# Tuning a minibinder against a Rhodospirillaceae phosphohydrolase

The target was a phosphohydrolase from Rhodospirillaceae. Its site combined a hydrophobic stretch of strands with arginine-bearing loops and helices near the C-terminus.

Target sequence: MNDYAPPPRPLIGVGAMVWKDGRFLLIRRGHAPRQGSWTLPGGRQELGESVEQAAVREILEETGVAIRVTDLLAVVDLIDGADAEPRFHYTVIDVEAEWLSGEAVAGDDADAVAWADPRHLDDYRLSRAMQRVVALGVEKRRNPRRSGALLSLDALAET

Starting binder, 89 residues: DDEEDLEFFREFLEMLLEVLESPDSKFPVKRAVIERRDDGVTLNLELDSGSPVSIRMRADGGRMVVEFSNEEAERLFVAAAEEVIAALF

A model of the two together, with the target as the first chain:
């Protein structure tokens, strides 16, 4: 046993589906993996931040826009299911948000931004997991009474 | 379903390989093969050092299980996995 190693803990990521005029914000990845594919903007939650604060900060940093977080969209658990202690544990929290101000311009980590039309997403090369989250967000937009989702591997991999 | 799980694992391992092969990681990979076997997907690597490593992902009761051939395989996975997760979501 390694007595001096810090205890394992979940890593928390925060992403946002930011709506403006019926379209939502995507960034294009400037680095591996999947350079040139698109994803929701986001990043790691920092110590001392609420989820809302992390979303506001990351969206501003990556795209230059100001947002208002309006709801929870999804919580995604990716946990090593081995019988021994987990070797990784990630929780991703995606929120729904409204654009408040600012023109979207790619920041340091992205090489492009776009306001994507939810009816024409094929060209964005979203990961399967991102497609599921985006689909939930589109449905939630159509039916505001729909709550956000808790997602596990089964939910992300299956319909 | 089992086929969708396998596709997720394949996508994950392809992204993992991209991170390991990127200039930023500086893990010189000599050879890599991703293959589906039974209920999982395996990334088989041969590093320039000649060391073989493998990383296998499978589902168990709705949970993801990752199996490593040795400690080096585990270290490579842990080093790259966060970036893969960031790209997935």
């Amino acid at each position: 046993m390694n007595d001096y190693a810090p205890p394992p803990r979940p890593l928390i990521g925060v992403g946002a589906m930011v709506w403006k005029d019926g379209r939502f914000l995507l960034i294009r990845r400037g680095h591996a993996p999947r350079q040139g594919s698109w994803t929701l903007p986001g990043g790691r939650q920092e110590l001392g931040e609420s989820v809302e604060q992390a979303a506001v900060r990351e969206i501003l940093e990556e795209t230059g826009v100001a947002i208002r977080v309006t709801d929870l969209l999804a919580v995604v658990d990716l946990i090593d299911g081995a019988d021994a202690e987990p070797r990784f544990h990630y929780t991703v929290i995606d929120v729904e948000a409204e654009w408040l101000s600012g023109e979207a311009v790619a920041g340091d980590d992205a090489d492009a931004v776009a306001w994507a039309d939810p009816r024409h997403l094929d060209d964005y090369r979203l990961s399967r997991a991102m497609q599921r989250v985006v689909a939930l967000g589109v449905e939630k937009r159509r039916n505001p009474r729909r709550s956000g989702a808790l997602l596990s591997l089964d939910a992300l991999a299956e319909t | 379903d089992d086929e969708e799980d396998l596709e997720f694992f394949r996508e994950f391992l392809e992204m993992l390989l991209e991170v390991l092969e990127s200039p930023d990681s500086k893990f010189p990979v000599k050879r890599a093969v991703i293959e589906r076997r039974d209920d999982g997907v395996t990334l088989n690597l041969e590093l320039d050092s000649g060391s073989p490593v493998s990383i296998r992902m499978r589902a168990d009761g709705g949970r993801m299980v990752v199996e490593f051939s040795n400690e080096e395989a585990e270290r490579l996975f842990v080093a790259a996995a966060e970036e893969v997760i960031a790209a997935l979501f």

The binder's first helix lay against target P33, R34, R128 and L153, while its fourth strand and second helix met target L78, R87, F88 and Y90. All structures and effects described here are unverified predictions from a model, not measurements. Each mutant was compared with the parent, meaning the best design up to that point.

## 1. M15->T

M15->T came out ahead in the prediction and became the parent. In the first helix, threonine touched target P33 and R34 just as methionine had. Binder E11 gained a hydrogen bond to the backbone of target R128, while binder L88 lost its backbone bond to target M130. The shorter side chain may have let the helix settle more favorably.

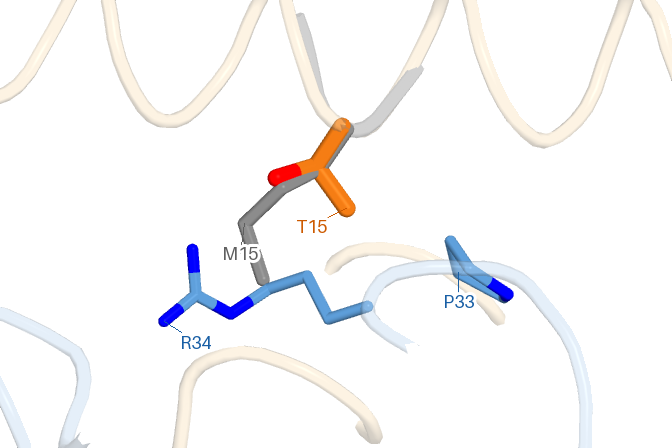
M15->T beside target P33 and R34, with the old side chain gray, the new one orange and target residues blue. In every panel, a dashed line is a polar contact in that particular model; a bond that most other predictions lack is treated as absent in the text.

## 2. E82->F + A87->V

E82->F + A87->V was predicted to impair binding and was dropped. In the second helix, F82 reached target L11, I12 and G13 but gave up the salt bridge to target R44. V87 added contact with target P33 and R34. The lost charge pair or crowding by valine could have outweighed the extra contact, but the two changes were not separated.

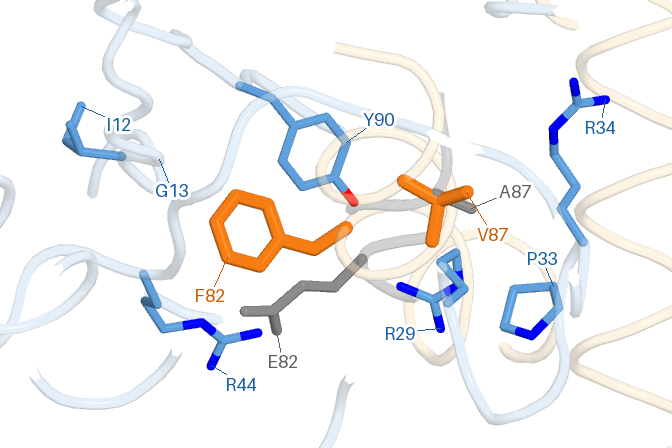
E82->F + A87->V with target I12, G13, R29, P33, R34, R44 and Y90.

## 3. V19->A

The predicted effect of V19->A was positive, and the change was kept. This first-helix position still touched target P33, and binder A87 gained contact with target R34. As at position 15, a smaller side chain perhaps left more room for the target's proline loop.

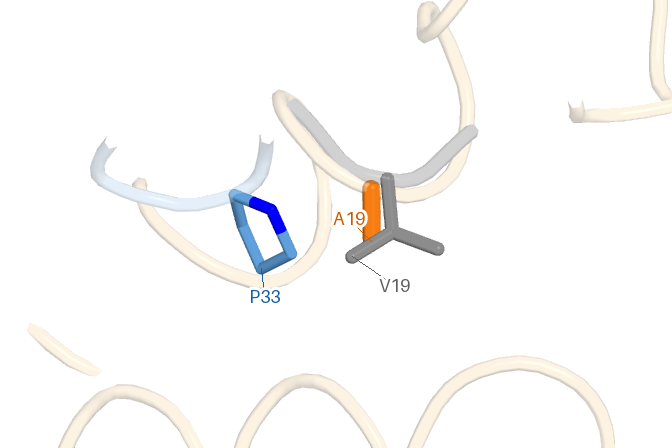
V19->A next to target P33.

## 4. A87->E

A87->E fell behind the parent in the prediction. Alanine in the second helix had rested against target R29, P33 and R34. Glutamate left the proline, formed salt bridges with both arginines and hydrogen-bonded to target S37. These attractive contacts did not explain the result, though burying a larger, charged group may have cost more than they returned.

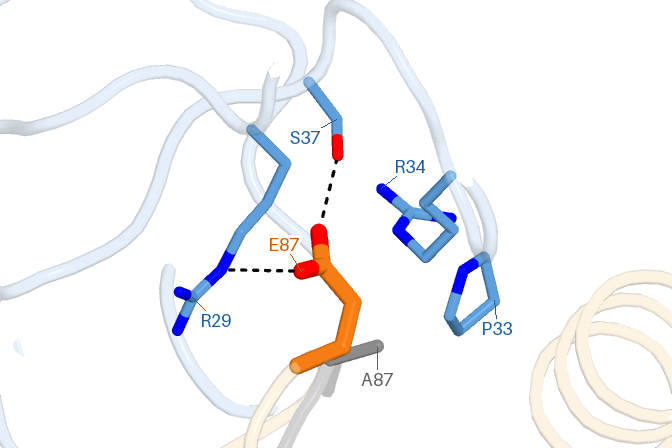
A87->E among target R29, P33, R34 and S37.

## 5. E4->Y + A19->V

For E4->Y + A19->V, the predicted effect was negative. Near the start of the first helix, tyrosine kept contact with target A157 and exchanged E158 for R128 and L156. V19 still touched target P33, but reversed the favorable change of mutant 3. That reversal could account for the setback, leaving tyrosine's own effect unknown.

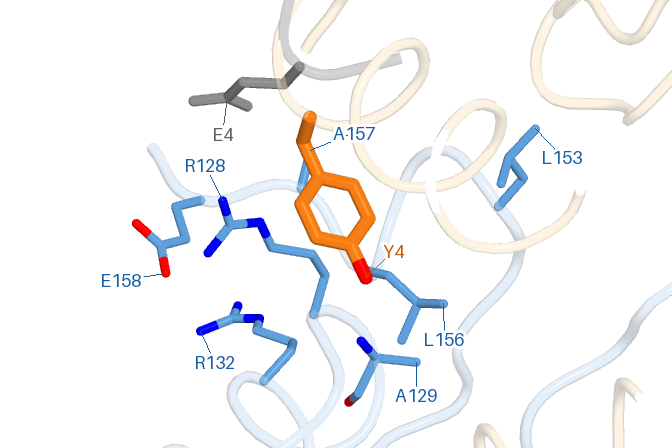
E4->Y with target R128, L156, A157 and E158 among its neighbors.

## 6. M64->L

M64->L left predicted binding about the same and was not adopted. In the fourth strand, leucine preserved the contact with target F88 and the hydrogen bond to target G81, which joined the two backbones and required no particular side-chain group. Added contact with target L78 brought no evident benefit.

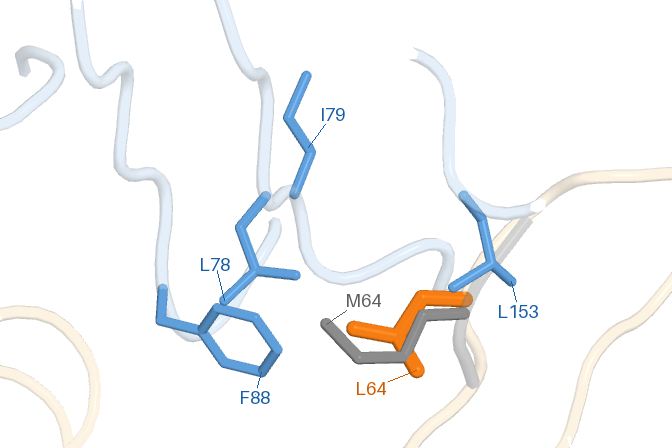
M64->L near target L78, I79, F88 and L153.

## 7. E7->A + L88->M

The mutant E7->A + L88->M came out level in the prediction, so the parent stayed. A7, in the first helix, still touched target R128. M88, in the second, lost contact with target R34 but retained its backbone hydrogen bond to target S127. Neither original side chain appeared essential, although opposing effects could have cancelled.

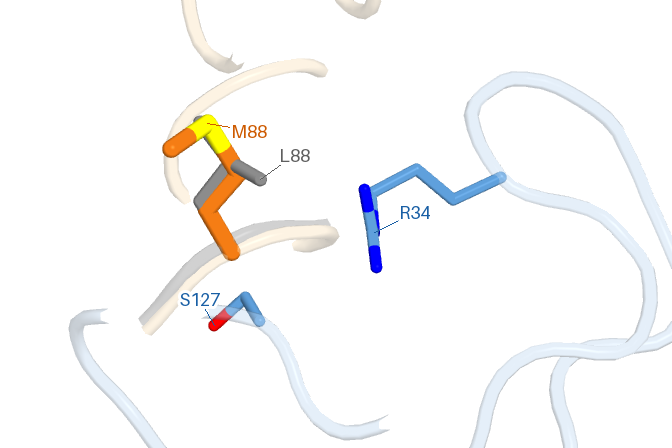
L88->M beside target R34 and S127.

## 8. E18->Y

E18->Y was predicted to impair binding severely. Glutamate in the first helix had touched target P33 and hydrogen-bonded to the backbone of target R34. Tyrosine kept only the proline contact. A carboxylate is a good partner for a backbone NH, and the bulky ring probably could not place its hydroxyl to substitute.

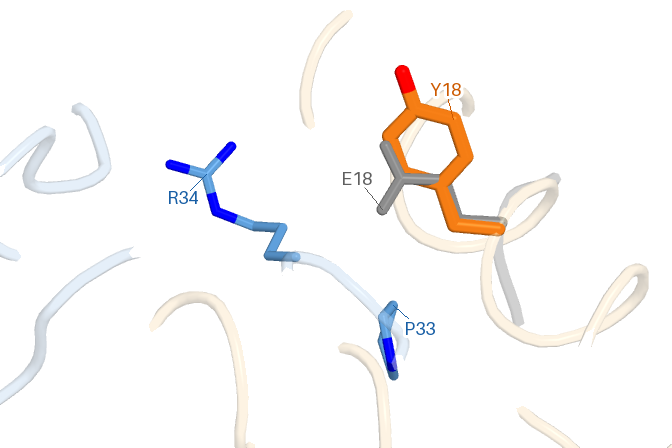
E18->Y against target P33 and R34.

## 9. E18->D

The predicted effect of E18->D was neutral, and the parent kept glutamate. Although shorter, aspartate maintained both the contact with target P33 and the bond to the backbone of target R34. Set beside the tyrosine result, this suggested that the hydrogen-bonding carboxylate mattered more than its exact reach.

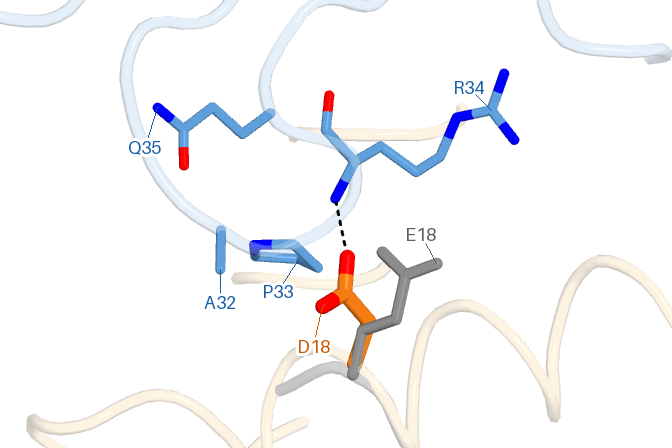
E18->D alongside target A32, P33, R34 and Q35.

## 10. L88->M

On its own, L88->M made little difference to predicted binding and was not kept. Again the contact with target R34 disappeared while the backbone bond to target S127 survived. This implied that E7->A had also been roughly neutral in mutant 7.

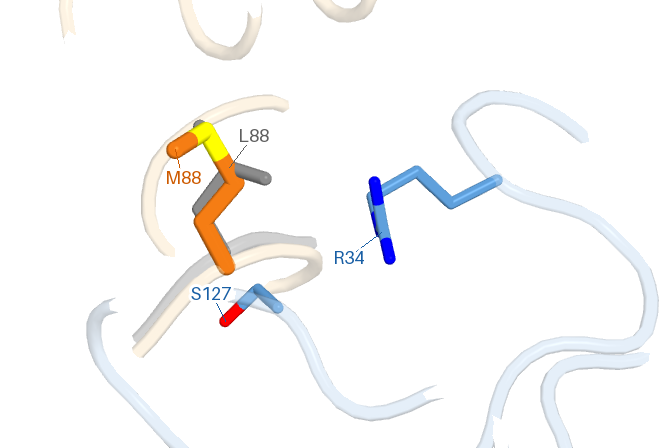
L88->M with target R34 and S127.

## 11. E11->W

E11->W came out far behind in the prediction. From the first helix, glutamate had linked separate parts of the target, through a salt bridge to R34 and a hydrogen bond to the R128 backbone. Tryptophan merely leaned on R34, and binder E7 and L88 also lost contacts. New salt bridges from binder E4 and E14 apparently could not replace that link.

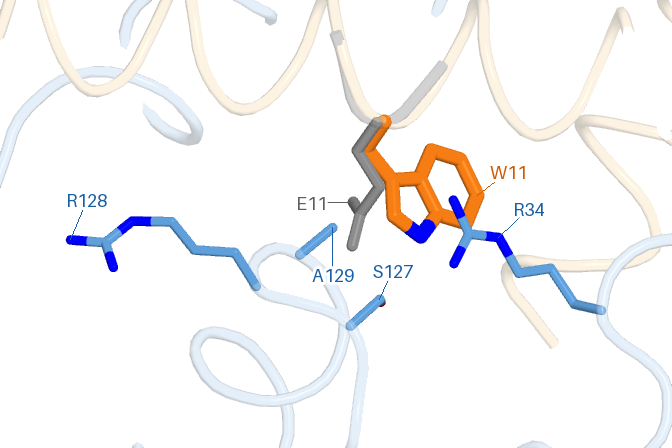
E11->W near target R34, S127, R128 and A129.

## 12. E4->D + R10->E

With E4->D + R10->E, predicted binding was essentially unchanged, and the parent stood. In the first helix, D4 and the neighboring E7 gained salt bridges to target R128, while position 10 had no lasting target contact before or after. The new charge pairs may have been too exposed to water to add much.

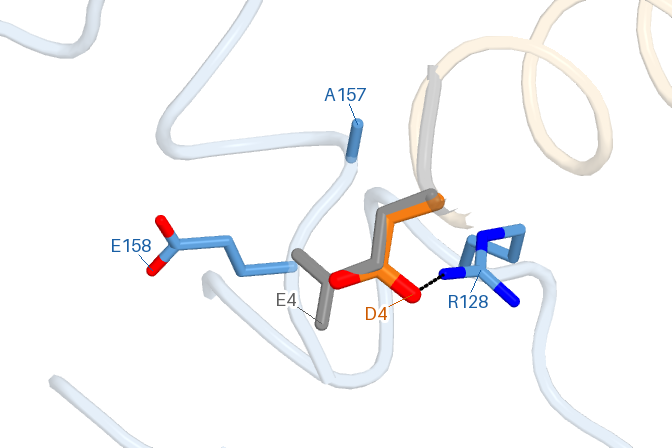
E4->D beside target R128, A157 and E158.

## 13. D5->L + S22->L

D5->L + S22->L tied with the parent in the prediction and was set aside. L5 removed a first-helix negative charge near target D154 and met target L153 and A157. In a binder loop, L22 firmed up a marginal contact with target A32. Both looked helpful, so the contacts did not explain the flat result.

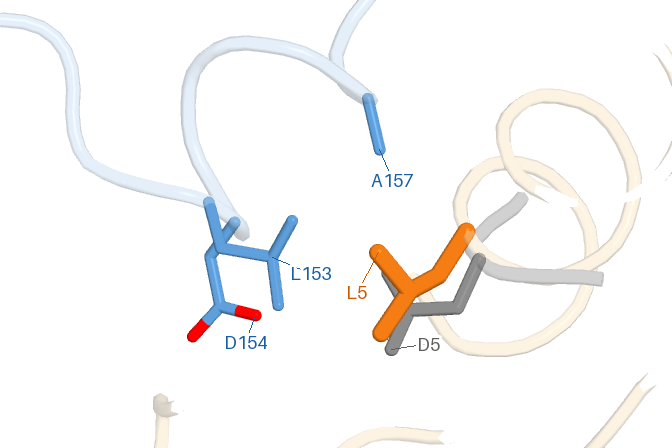
D5->L next to target L153, D154 and A157.

## 14. E11->M

E11->M had a negative predicted effect. Methionine only grazed target R34, with no salt bridge and no bond to the backbone of target R128. Since a flexible replacement and a bulky one both fell behind, losing the carboxylate was the likely shared cause, with tryptophan's size perhaps adding to its penalty.

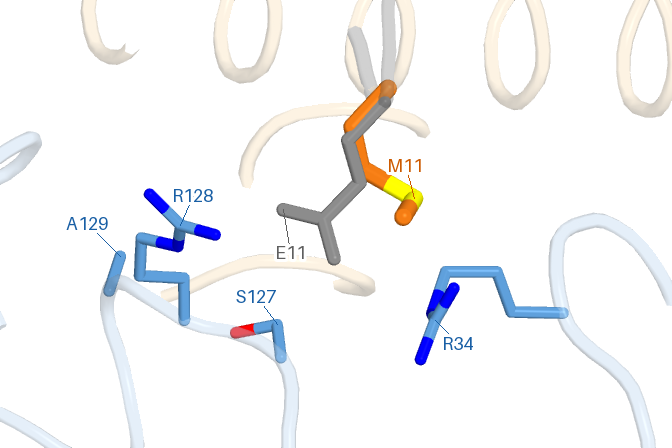
E11->M among target R34, S127, R128 and A129.

## 15. E83->W

E83->W was predicted neither to improve nor to impair binding, and was not carried forward. At this second-helix position, both side chains touched target P33. The large ring found no new partner, which may be why it added nothing.

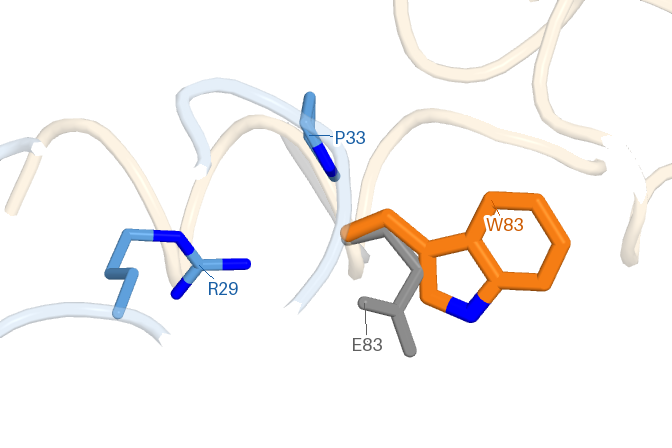
E83->W near target R29 and P33.

## 16. V78->F + A81->L

V78->F + A81->L was predicted to improve binding and became the parent. In the second helix, V78 had only brushed target R87, and A81 had lacked a stable partner. F78 now lay against target Y4, R87 and F88, and L81 against target F88 and Y90. Binder M64 gained contact with target L78, while binder E74 and F89 lost target R87 and V92, respectively. The larger hydrophobic side chains probably filled space beside the target's aromatic rings, though neither change was tested alone.

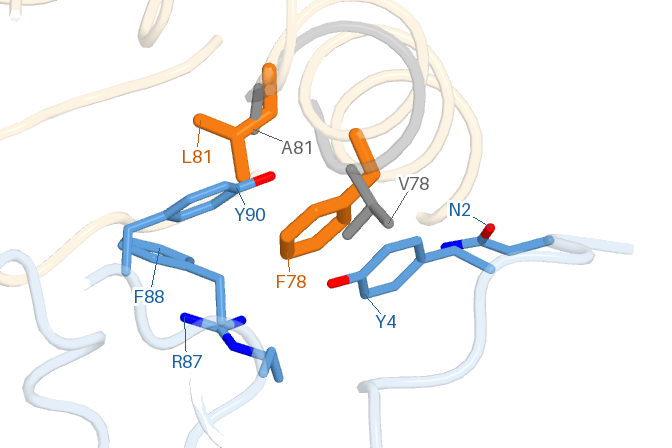
V78->F + A81->L with target N2, Y4, R87, F88 and Y90.

## The resulting design

The best design carried M15->T + V19->A + V78->F + A81->L. It came out far ahead of the start in the prediction, with a confidently modelled interface.

Final sequence: DDEEDLEFFREFLETLLEALESPDSKFPVKRAVIERRDDGVTLNLELDSGSPVSIRMRADGGRMVVEFSNEEAERLFFAALEEVIAALF

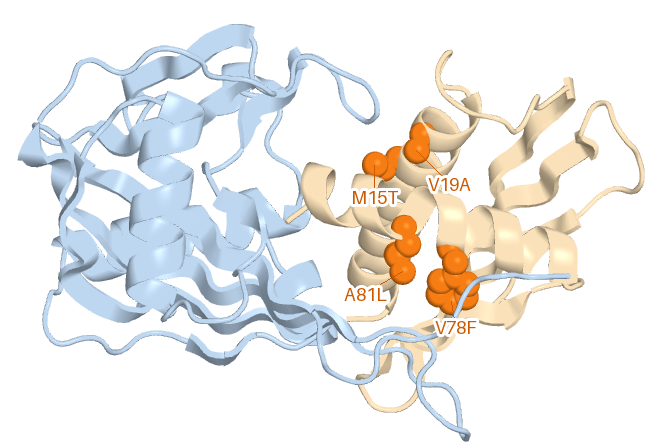
The whole final complex, with the target pale blue, the binder pale orange and side chains that differ from the start as orange spheres.

## What this target wants from a binder

The predictions favored carboxylates at two binder positions: glutamate at 11, linking target R34 to the R128 backbone, and glutamate or aspartate at 18, bonding to the target's R34 backbone. Around target P33 they favored small binder residues, namely T15, A19 and A87. Against target F88 and Y90 they favored hydrophobic bulk, supplied by binder F78 and L81 together. Binder M64, V66, F77, I85 and F89 completed the hydrophobic face, though of these only 64 was varied, and it tolerated leucine.

The predictions argued against hydrophobic replacements at binder position 11, tyrosine at 18, glutamate at 87, and F82 combined with V87. Extra salt bridges or hydrophobic contacts near the binder's N-terminus brought no predicted gain in the combinations tried.